User: The target is a type II toxin-antitoxin system VapC family toxin from an Acidimicrobiaceae bacterium.

Target sequence: MKFVDTSWWVAWALPDDARHNDALAMSARLGDGERLLTTSLVVGETWTFLRYRDGHRTAVGFLDEVEDFGSVGKLTVHAVTTEEQPRVWRWLRRHNERPYSSVDATSFEVMRARRLREALTFVLRV

Starting nanobody, numbered sequentially: EVQLVESGGGLVQAGGSLRLFCAASGFTLSKDIMAWLRQAPGKRREWVALITSGGSTAYADSVKDRFTISRDNAKNTVSLQMNSLKPEDTAIYFCARLRLIYYDLWGQGTQVTVSS

This is the structural model for those sequences.
């Protein structure tokens, strides 16, 4: 199972993104049994970026694909819980080595809790 | 009935060239991401190349600059031009449709054998 962040979703969804071909190659290399995990915050962030960068049709197309892969068991969208929030905020207070977003910090917490070390991303490290 | 059928496989000497074809029936392949994969003896199936509906292409590092994927919309086919073939390219080659992270439609495969 691999985590998927906003940077990968955007690159995959936009043919004109400089990373588009790399995103496609990452998806094509996945094994038959591979599953993806993302969060509700990543989905929301991706929607907002696509809606403003390209338009409503592209953003709706992204949601349609998220729902389709969920229905066939290839993607899980983790709903971020109130129990997770204190750990995420504590992590954000402690980490200033770069300008982490709350979406990034939530992604790290979800990956840690699920023992995930691999991600489809162009920006996340570790 | 939705099908993919590969053709063009065969025996070729190292350094030679071969062109594979994949014909789609029951759907229009130009609207999908189409891919070639291969499985060498005793190895896992590996991705080789893909082409998107918009014509964007991507390749595995092992075949980059030697293989070219293309699409013919009028014939509803995808092809793989394989140049500078090596013995390690020996495999069964499959055409498949990629849906984000999984392949939901497969051909039966065509054998490519590269002799030294």
């Amino acid at each position: 199972m691999k985590f998927v962040d906003t940077s990968w979703w955007v690159a995959w969804a936009l043919p004109d993104d400089a990373r588009h071909n790399d995103a496609l190659a990452m998806s094509a290399r996945l094994g038959d049994g591979e599953r993806l995990l993302t969060t509700s915050l990543v989905v929301g962030e991706t929607w907002t970026f696509l809606r403003y960068r390209d338009g409503h049709r592209t953003a709706v197309g992204f949601l349609d694909e998220v729902e389709d892969f969920g229905s066939v068991g290839k993607l899980t969208v983790h709903a971020v819980t109130t129990e997770e929030q204190p750990r995420v905020w504590r992590w954000l207070r402690r980490h200033n080595e770069r300008p982490y977003s709350s979406v990034d910090a939530t992604s790290f917490e979800v990956m840690r809790a699920r023992r995930l070390r691999e991600a489809l991303t162009f920006v996340l490290r570790v | 009935e939705v099908q993919l059928v590969e053709s063009g496989g065969g025996l070729v000497q190292a350094g030679g060239s071969l062109r594979l074809f994949c014909a789609a029936s029951g759907f229009t392949l130009s609207k999908d991401i189409m891919a070639w994969l291969r499985q060498a003896p005793g190895k896992r199936r590996e991705w080789v190349a893909l082409i998107t509906s918009g014509g964007s292409t991507a390749y595995a590092d092992s075949v980059k600059d030697r293989f070219t994927i293309s699409r013919d919309n009028a014939k509803n086919t995808v092809s793989l031009q394989m140049n500078s073939l090596k013995p390690e390219d020996t495999a069964i080659y499959f055409c498949a449709r990629l849906r984000l992270i999984y392949y939901d439609l497969w051909g039966q495969g065509t054998q490519v054998t590269v002799s030294s």

Model: All structures and binding effects here are computed, not measured.

User: How would mutating the nanobody's CDR3 leucine 98 to tyrosine, leucine 100 to isoleucine and isoleucine 101 to tryptophan change the interaction?

Model: It is predicted to weaken it. Tyr98 adds hydrogen bonds to the target's Ser27, and Trp101 reaches its Trp8 and Phe69. But Ile100 loses leucine's contacts with the target's Trp8 and Trp9 and its backbone bond to Ser27, which may outweigh those gains.

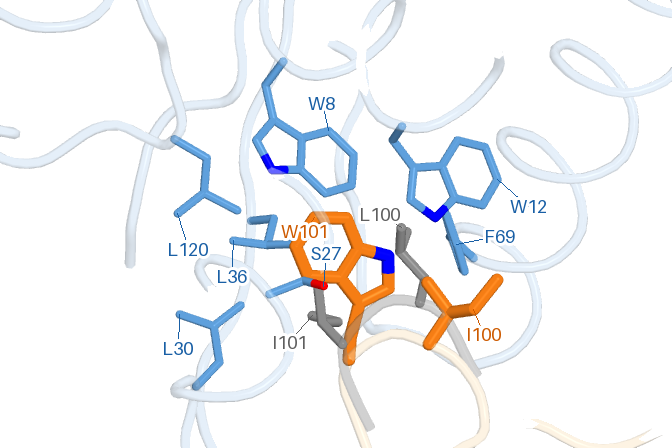
Isoleucine 101 to tryptophan and leucine 100 to isoleucine near target Trp8 and Phe69, with old side chains gray, new ones orange and target residues blue. These views use one predicted model apiece and draw its polar contacts as dashes; only those that persist from model to model count as bonds in the text.

User: Assume isoleucine 101 to valine, tyrosine 102 to phenylalanine and tyrosine 103 to glycine, all in CDR3. Does binding drop?

Model: Yes, it is predicted to drop sharply, with no reliable pose. Originally, Ile101 touches the target's Leu30 and Leu36, Tyr102 its Phe69 and Lys74, and Tyr103 hydrogen-bonds to its Ala28 backbone. Trimming all three may remove too much support.

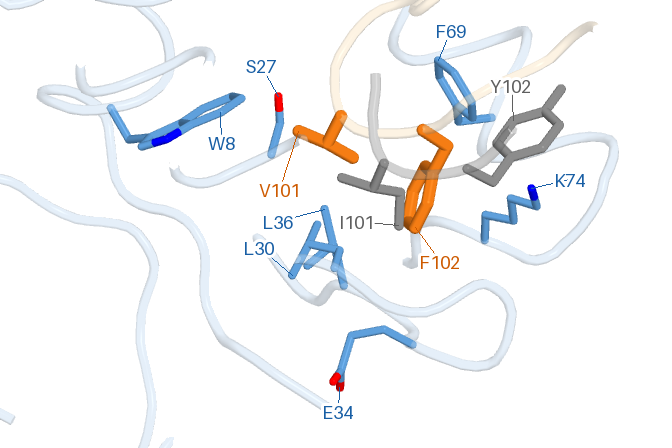
Isoleucine 101 to valine and tyrosine 102 to phenylalanine near target Leu36 and Lys74.

User: Categorise alanine 58 to valine in CDR2, with arginine 99 to tyrosine and isoleucine 101 to threonine in CDR3: affinity-enhancing, reducing or neutral?

Model: Affinity-enhancing, by prediction, so this mutant becomes the current lead. Val58 rests against the target's helical Asn21 and Leu24, where alanine hardly reached. Tyr99 lies against its Phe69, which arginine only grazed, and the smaller Thr101 still meets its Leu30 and Leu36. Better nonpolar packing plausibly helps.

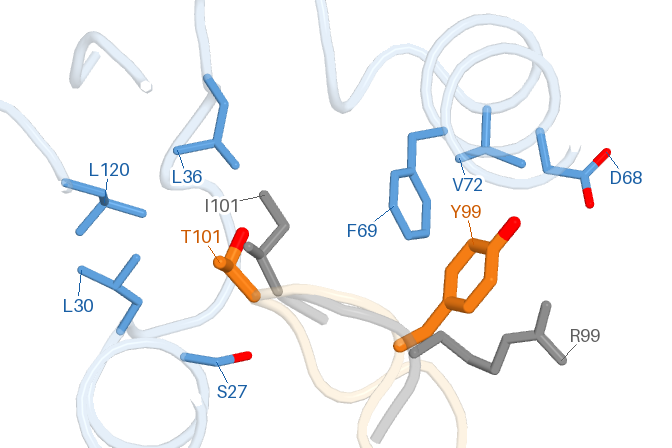
Isoleucine 101 to threonine and arginine 99 to tyrosine near target Leu30, Leu36 and Phe69.

User: Imagine the current lead with tyrosine 99 to tryptophan, leucine 100 to lysine and tyrosine 102 to valine. How would affinity compare?

Model: Predicted affinity is much lower. Lys100 forms salt bridges with the target's Glu65 and Asp68 but abandons its Trp8, Trp9, Trp12 and Leu36. Trp99 leaves the target's Phe69, while Val102 keeps its Lys74. Exposed charge pairs seem a poor exchange for hydrophobic packing.

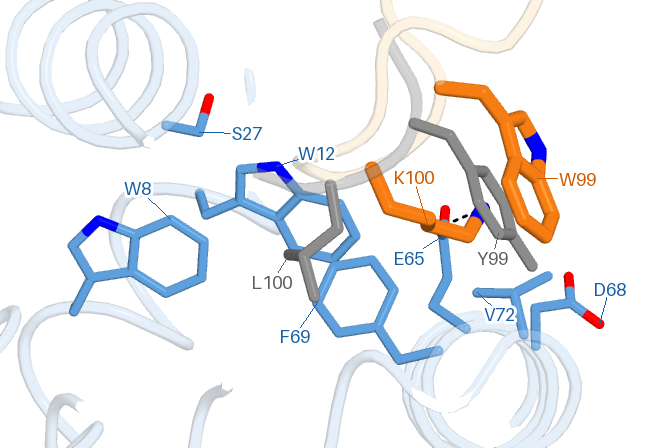
Leucine 100 to lysine and tyrosine 99 to tryptophan near target Glu65, Asp68 and Phe69.

User: What would tyrosine 99 to arginine, tyrosine 102 to phenylalanine and tyrosine 103 to tryptophan do?

Model: They would weaken modelled binding. Arg99 still touches the target's Phe69, and Phe102 gains it. Trp103 trades tyrosine's hydrogen bond to the target's Ala28 for a backbone bond to its Asp32. These contacts don't clearly explain the decline.

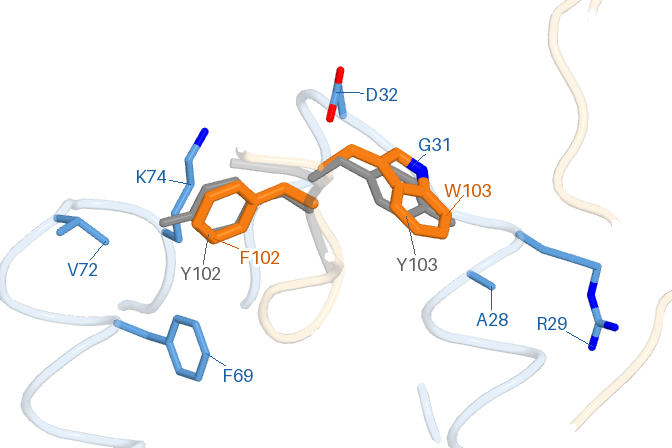
Tyrosine 102 to phenylalanine and tyrosine 103 to tryptophan near target Ala28, Asp32 and Phe69.

User: Suppose we mutate leucine 50 to isoleucine in CDR2, leucine 98 to isoleucine and tyrosine 102 to tryptophan. Does binding fall?

Model: Yes, steeply in the prediction, and the binder's placement is uncertain. The two leucines normally lie along a target helix, at Leu24, Ser27 and Ala28. Isoleucine's earlier branching might fit poorly there, or tryptophan might crowd the target's Lys74.

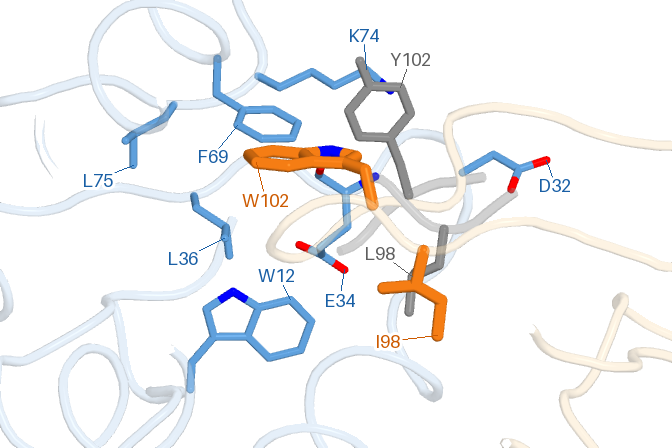
Tyrosine 102 to tryptophan and leucine 98 to isoleucine near target Trp12 and Lys74.

User: How would you class threonine 52 to serine and serine 56 to asparagine in CDR2, plus leucine 100 to valine?

Model: As predicted to enhance affinity, making this the current lead. Asn56 hydrogen-bonds to the target's Asn21, where serine had no stable contact. Ser52 eases off the target's Leu24. Val100 gives up its Trp9 and Leu36 but keeps Trp8, Trp12, Phe69 and the Ser27 backbone bond. The longer polar side chain at 56 may contribute.

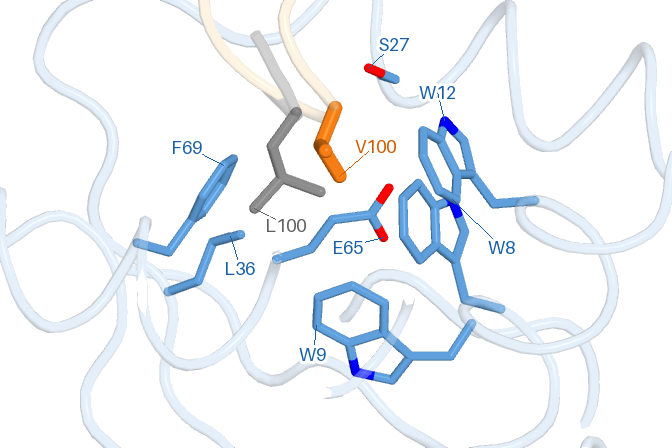
Leucine 100 to valine near target Trp8, Trp12 and Phe69.

User: Picture that lead with leucine 50 to tyrosine, serine 52 to phenylalanine and tyrosine 102 to phenylalanine. How does it compare?

Model: Its computed affinity is far lower, and no dependable pose emerges. Binder positions 50 and 52 both face the target's Leu24, so two rings may overcrowd that spot. Phe102 also lacks tyrosine's hydroxyl, with unknown effect.

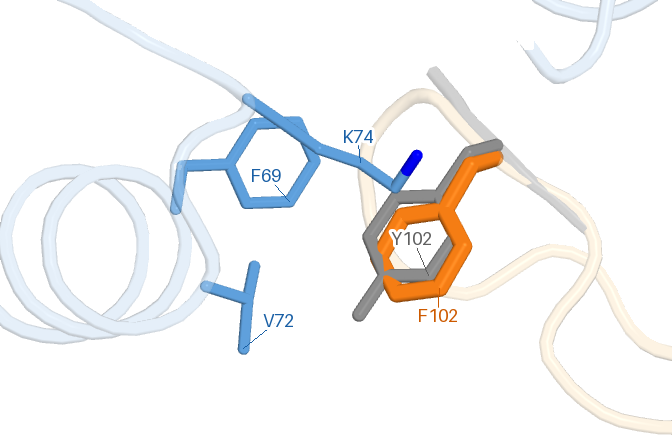
Tyrosine 102 to phenylalanine, overlaid on the earlier design's pose, near target Phe69, Val72 and Lys74.

User: How would leucine 98 to asparagine, tyrosine 99 to leucine and tyrosine 103 to tryptophan affect the interaction?

Model: It is expected to weaken. Asn98 largely loses leucine's packing against the target's Ser27 and Ala28. Leu99 cannot make tyrosine's hydrogen bond to its Asp68, and Trp103 again drops the bond to its Ala28 for one to Asp32. Any of these losses could matter.

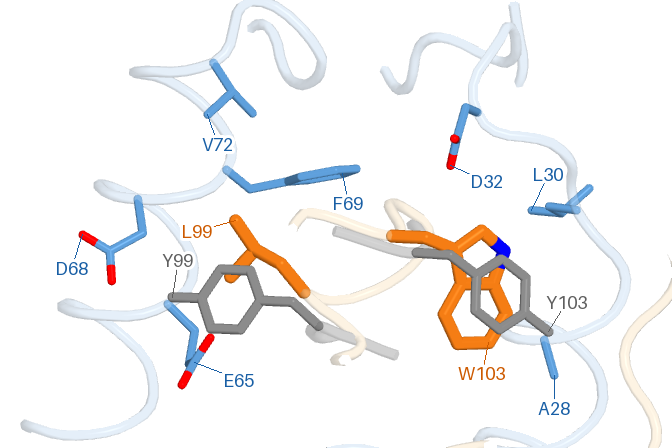
Tyrosine 99 to leucine and tyrosine 103 to tryptophan near target Ala28, Asp32 and Asp68.

User: Assume isoleucine 33 to lysine in CDR1, threonine 101 to valine and tyrosine 103 to arginine. Is binding predicted to drop?

Model: Yes, a large drop is predicted. Lys33 puts a charge beside the target's nonpolar Trp12 and Leu24. Val101 loses its Trp8, Leu30 and Phe69, and Arg103 leaves its Ala28 to pair with Asp68. CDR3 appears to rearrange unfavorably.

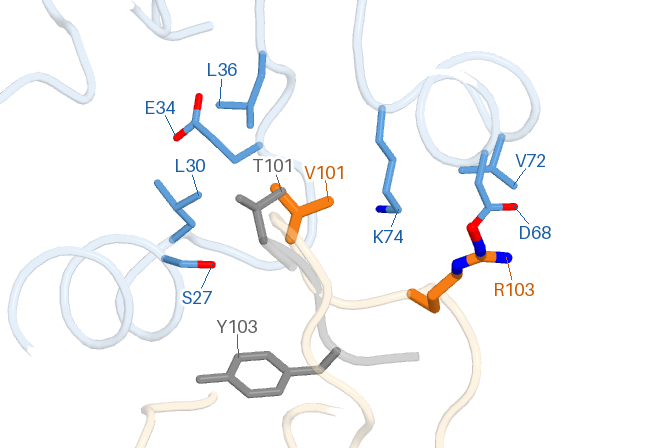
Threonine 101 to valine and tyrosine 103 to arginine near target Leu30, Leu36 and Asp68.

User: Categorise leucine 50 to proline, leucine 98 to alanine and valine 100 to tyrosine.

Model: Strongly affinity-reducing in the model, with no trustworthy pose. Proline may distort the binder's backbone opposite the target's Leu24, alanine offers less surface to its Ala28, and tyrosine may be too large beside its Trp8 and Trp12.

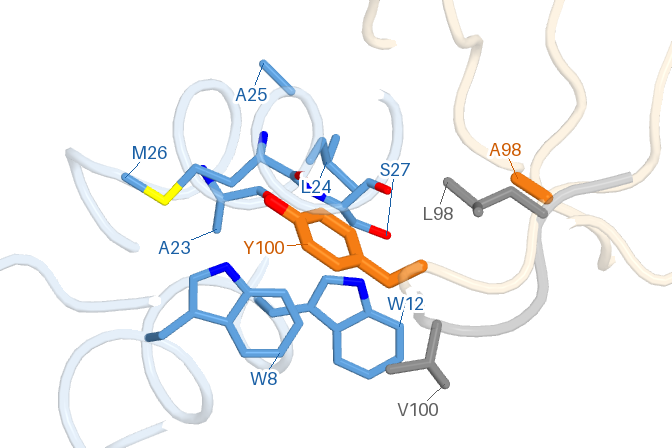
Valine 100 to tyrosine and leucine 98 to alanine, overlaid on the earlier design's pose, near target Trp8, Trp12 and Ser27.

User: Imagine a mutant differing from the current lead by asparagine 56 to serine, tyrosine 99 to arginine and valine 100 to leucine. How would affinity compare?

Model: Predicted affinity is roughly unchanged, so the lead stays. Ser56 and Arg99 lose hydrogen bonds to the target's Asn21 and Asp68 respectively, while Leu100 regains its Trp9 and Leu36. The losses and gains may cancel.

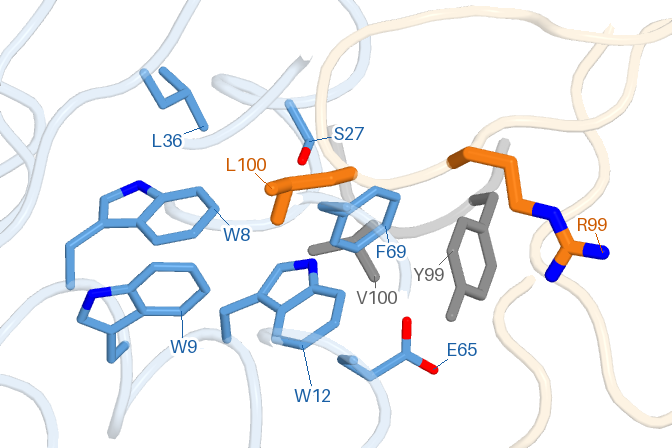
Valine 100 to leucine and tyrosine 99 to arginine near target Trp9, Leu36 and Phe69.

User: How would glycine 54 to alanine in CDR2, valine 100 to leucine and tyrosine 102 to glutamate change the interaction?

Model: They are predicted to strengthen it, and this becomes the current lead. Ala54's methyl reaches the target's Pro15, and Leu100 recovers its Trp9 and Leu36. Glu102 leaves the target's Phe69 and Val72 but forms a salt bridge with its Lys74. The binder's Thr101 also gains a backbone hydrogen bond to the target's Gly31. The credit may be shared.

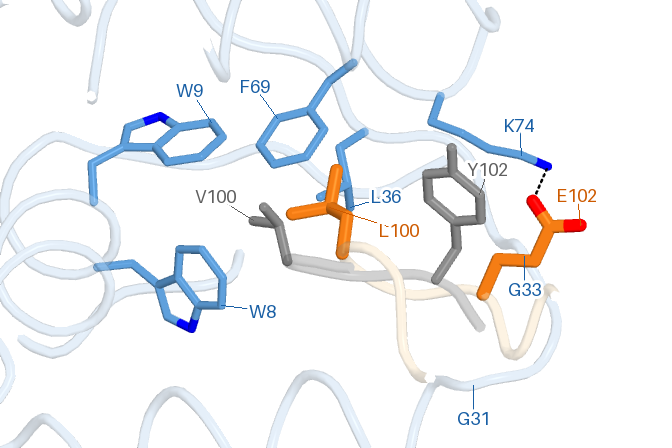
Valine 100 to leucine and tyrosine 102 to glutamate near target Trp9, Leu36 and Lys74.

User: Suppose we add asparagine 56 to leucine, leucine 100 to tyrosine and threonine 101 to asparagine. Does binding drop?

Model: Yes, predicted binding falls greatly, and the pose is unreliable. Leu56 cannot hydrogen-bond to the target's Asn21 as asparagine does, and Tyr100 may again be too bulky. Asn101 could disturb threonine's bonds to the target's loop from Gly31 to Glu34.

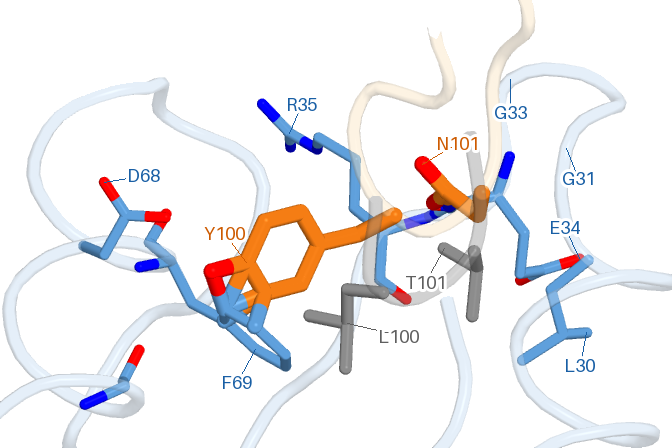
Leucine 100 to tyrosine and threonine 101 to asparagine near target Gly31, Glu34 and Phe69.

User: Which category fits valine 58 to threonine, leucine 98 to methionine and threonine 101 to histidine?

Model: Affinity-reducing, by a wide predicted margin. Thr58 and Met98 keep their predecessors' contacts. His101, however, leaves the target's Gly31 to Glu34 loop for its Trp8, Trp12 and Phe69, and the binder's Tyr99 loses that Phe69. Giving up the loop's hydrogen bonds is a plausible cost.

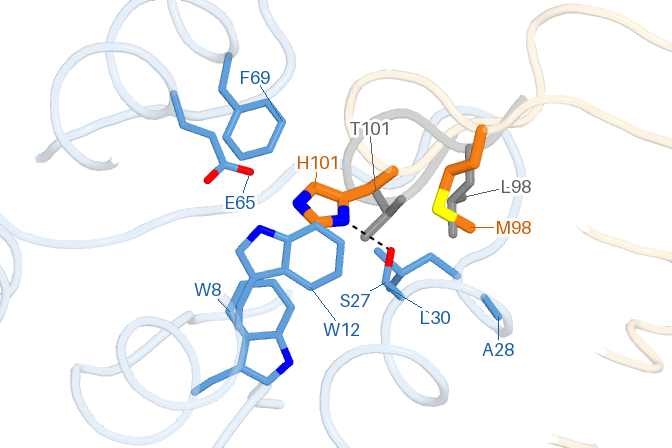
Threonine 101 to histidine and leucine 98 to methionine near target Trp8, Ser27 and Phe69.

User: Consider the current lead with tyrosine 99 to methionine, threonine 101 to lysine and tyrosine 103 to phenylalanine. How does affinity compare?

Model: It is computed to be much lower, with no convincing pose. Met99 removes the ring against the target's Phe69, Lys101 brings a long, charged chain where threonine meets its Leu30 and Leu36, and Phe103 lacks the hydroxyl for bonding to its Ala28. Each might contribute.

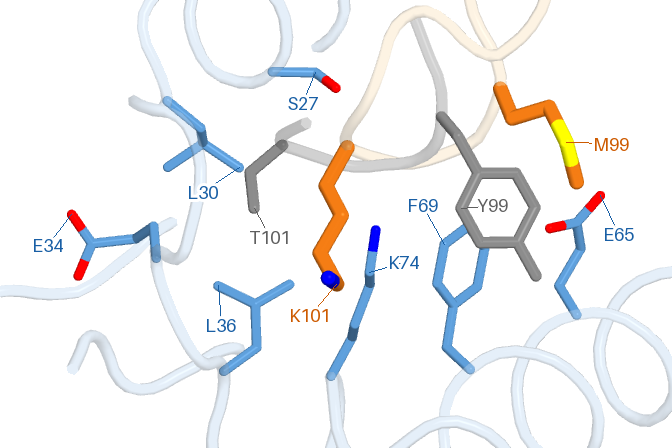
Threonine 101 to lysine and tyrosine 99 to methionine near target Leu30, Leu36 and Phe69.

User: What would serine 52 to threonine, valine 58 to threonine and tyrosine 99 to asparagine do?

Model: They would greatly weaken predicted binding. Thr52, like serine, only brushes the target's Leu24, and Thr58 loses it. Asn99 trades packing against the target's Phe69 and Val72 for a backbone bond to its Lys74. The binder's Ala54 and Asn56 lose interactions too, suggesting a broadly looser fit.

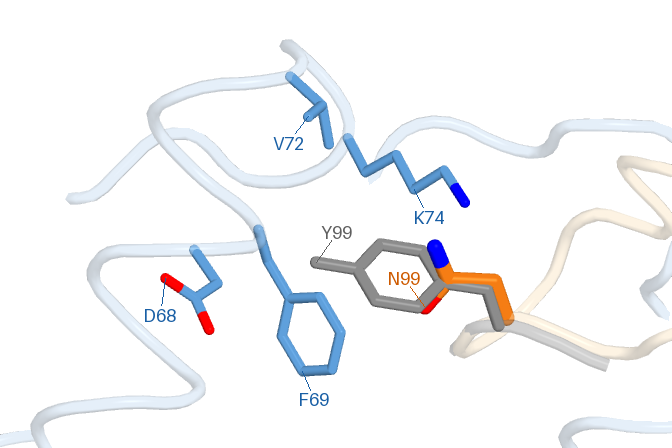
Tyrosine 99 to asparagine near target Phe69, Val72 and Lys74.

User: Which design is best overall, and what does this target want?

Model: The current lead, predicted to bind far better than the start, with a confidently modelled interface. It carries Ser52, Ala54, Asn56, Val58, Tyr99, Thr101 and Glu102, with Leu100 restored.

Final sequence: EVQLVESGGGLVQAGGSLRLFCAASGFTLSKDIMAWLRQAPGKRREWVALISSAGNTVYADSVKDRFTISRDNAKNTVSLQMNSLKPEDTAIYFCARLYLTEYDLWGQGTQVTVSS

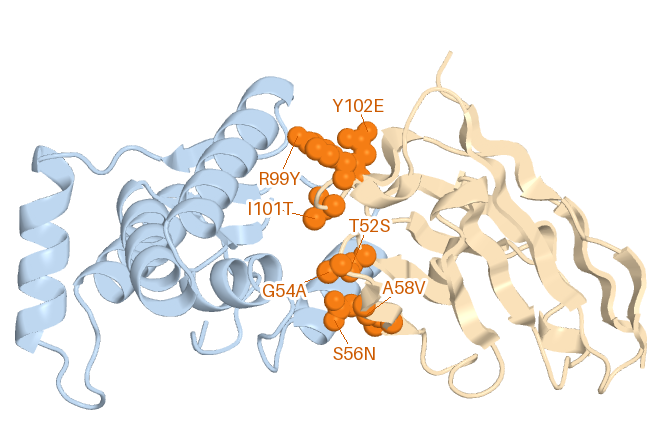
The final complex, with the target pale blue, the binder pale orange and side chains that differ from the start as orange spheres.

Because mutations come in groups, individual preferences are inferences. The predictions favor covering the target's helix from Asn21 to Arg29 with the binder's framework Trp47 and aliphatic Leu50, Val58 and Leu98. Nearby, they favor a small residue at binder position 52, alanine at 54 against the target's Pro15, and asparagine at 56 bonding to its Asn21.

In CDR3, they favor leucine or valine at 100 among the target's aromatic residues, and compact threonine at 101 against its Gly31 to Glu34 loop. Tyrosine suits 99, against the target's Phe69, and 103, bonding to its Ala28, while glutamate at 102 complements its Lys74.

They argue against replacing the binder's Leu50, Leu98 or Tyr103, putting lysine or tyrosine at 100, enlarging Thr101, or trading hydrophobic packing for salt bridges.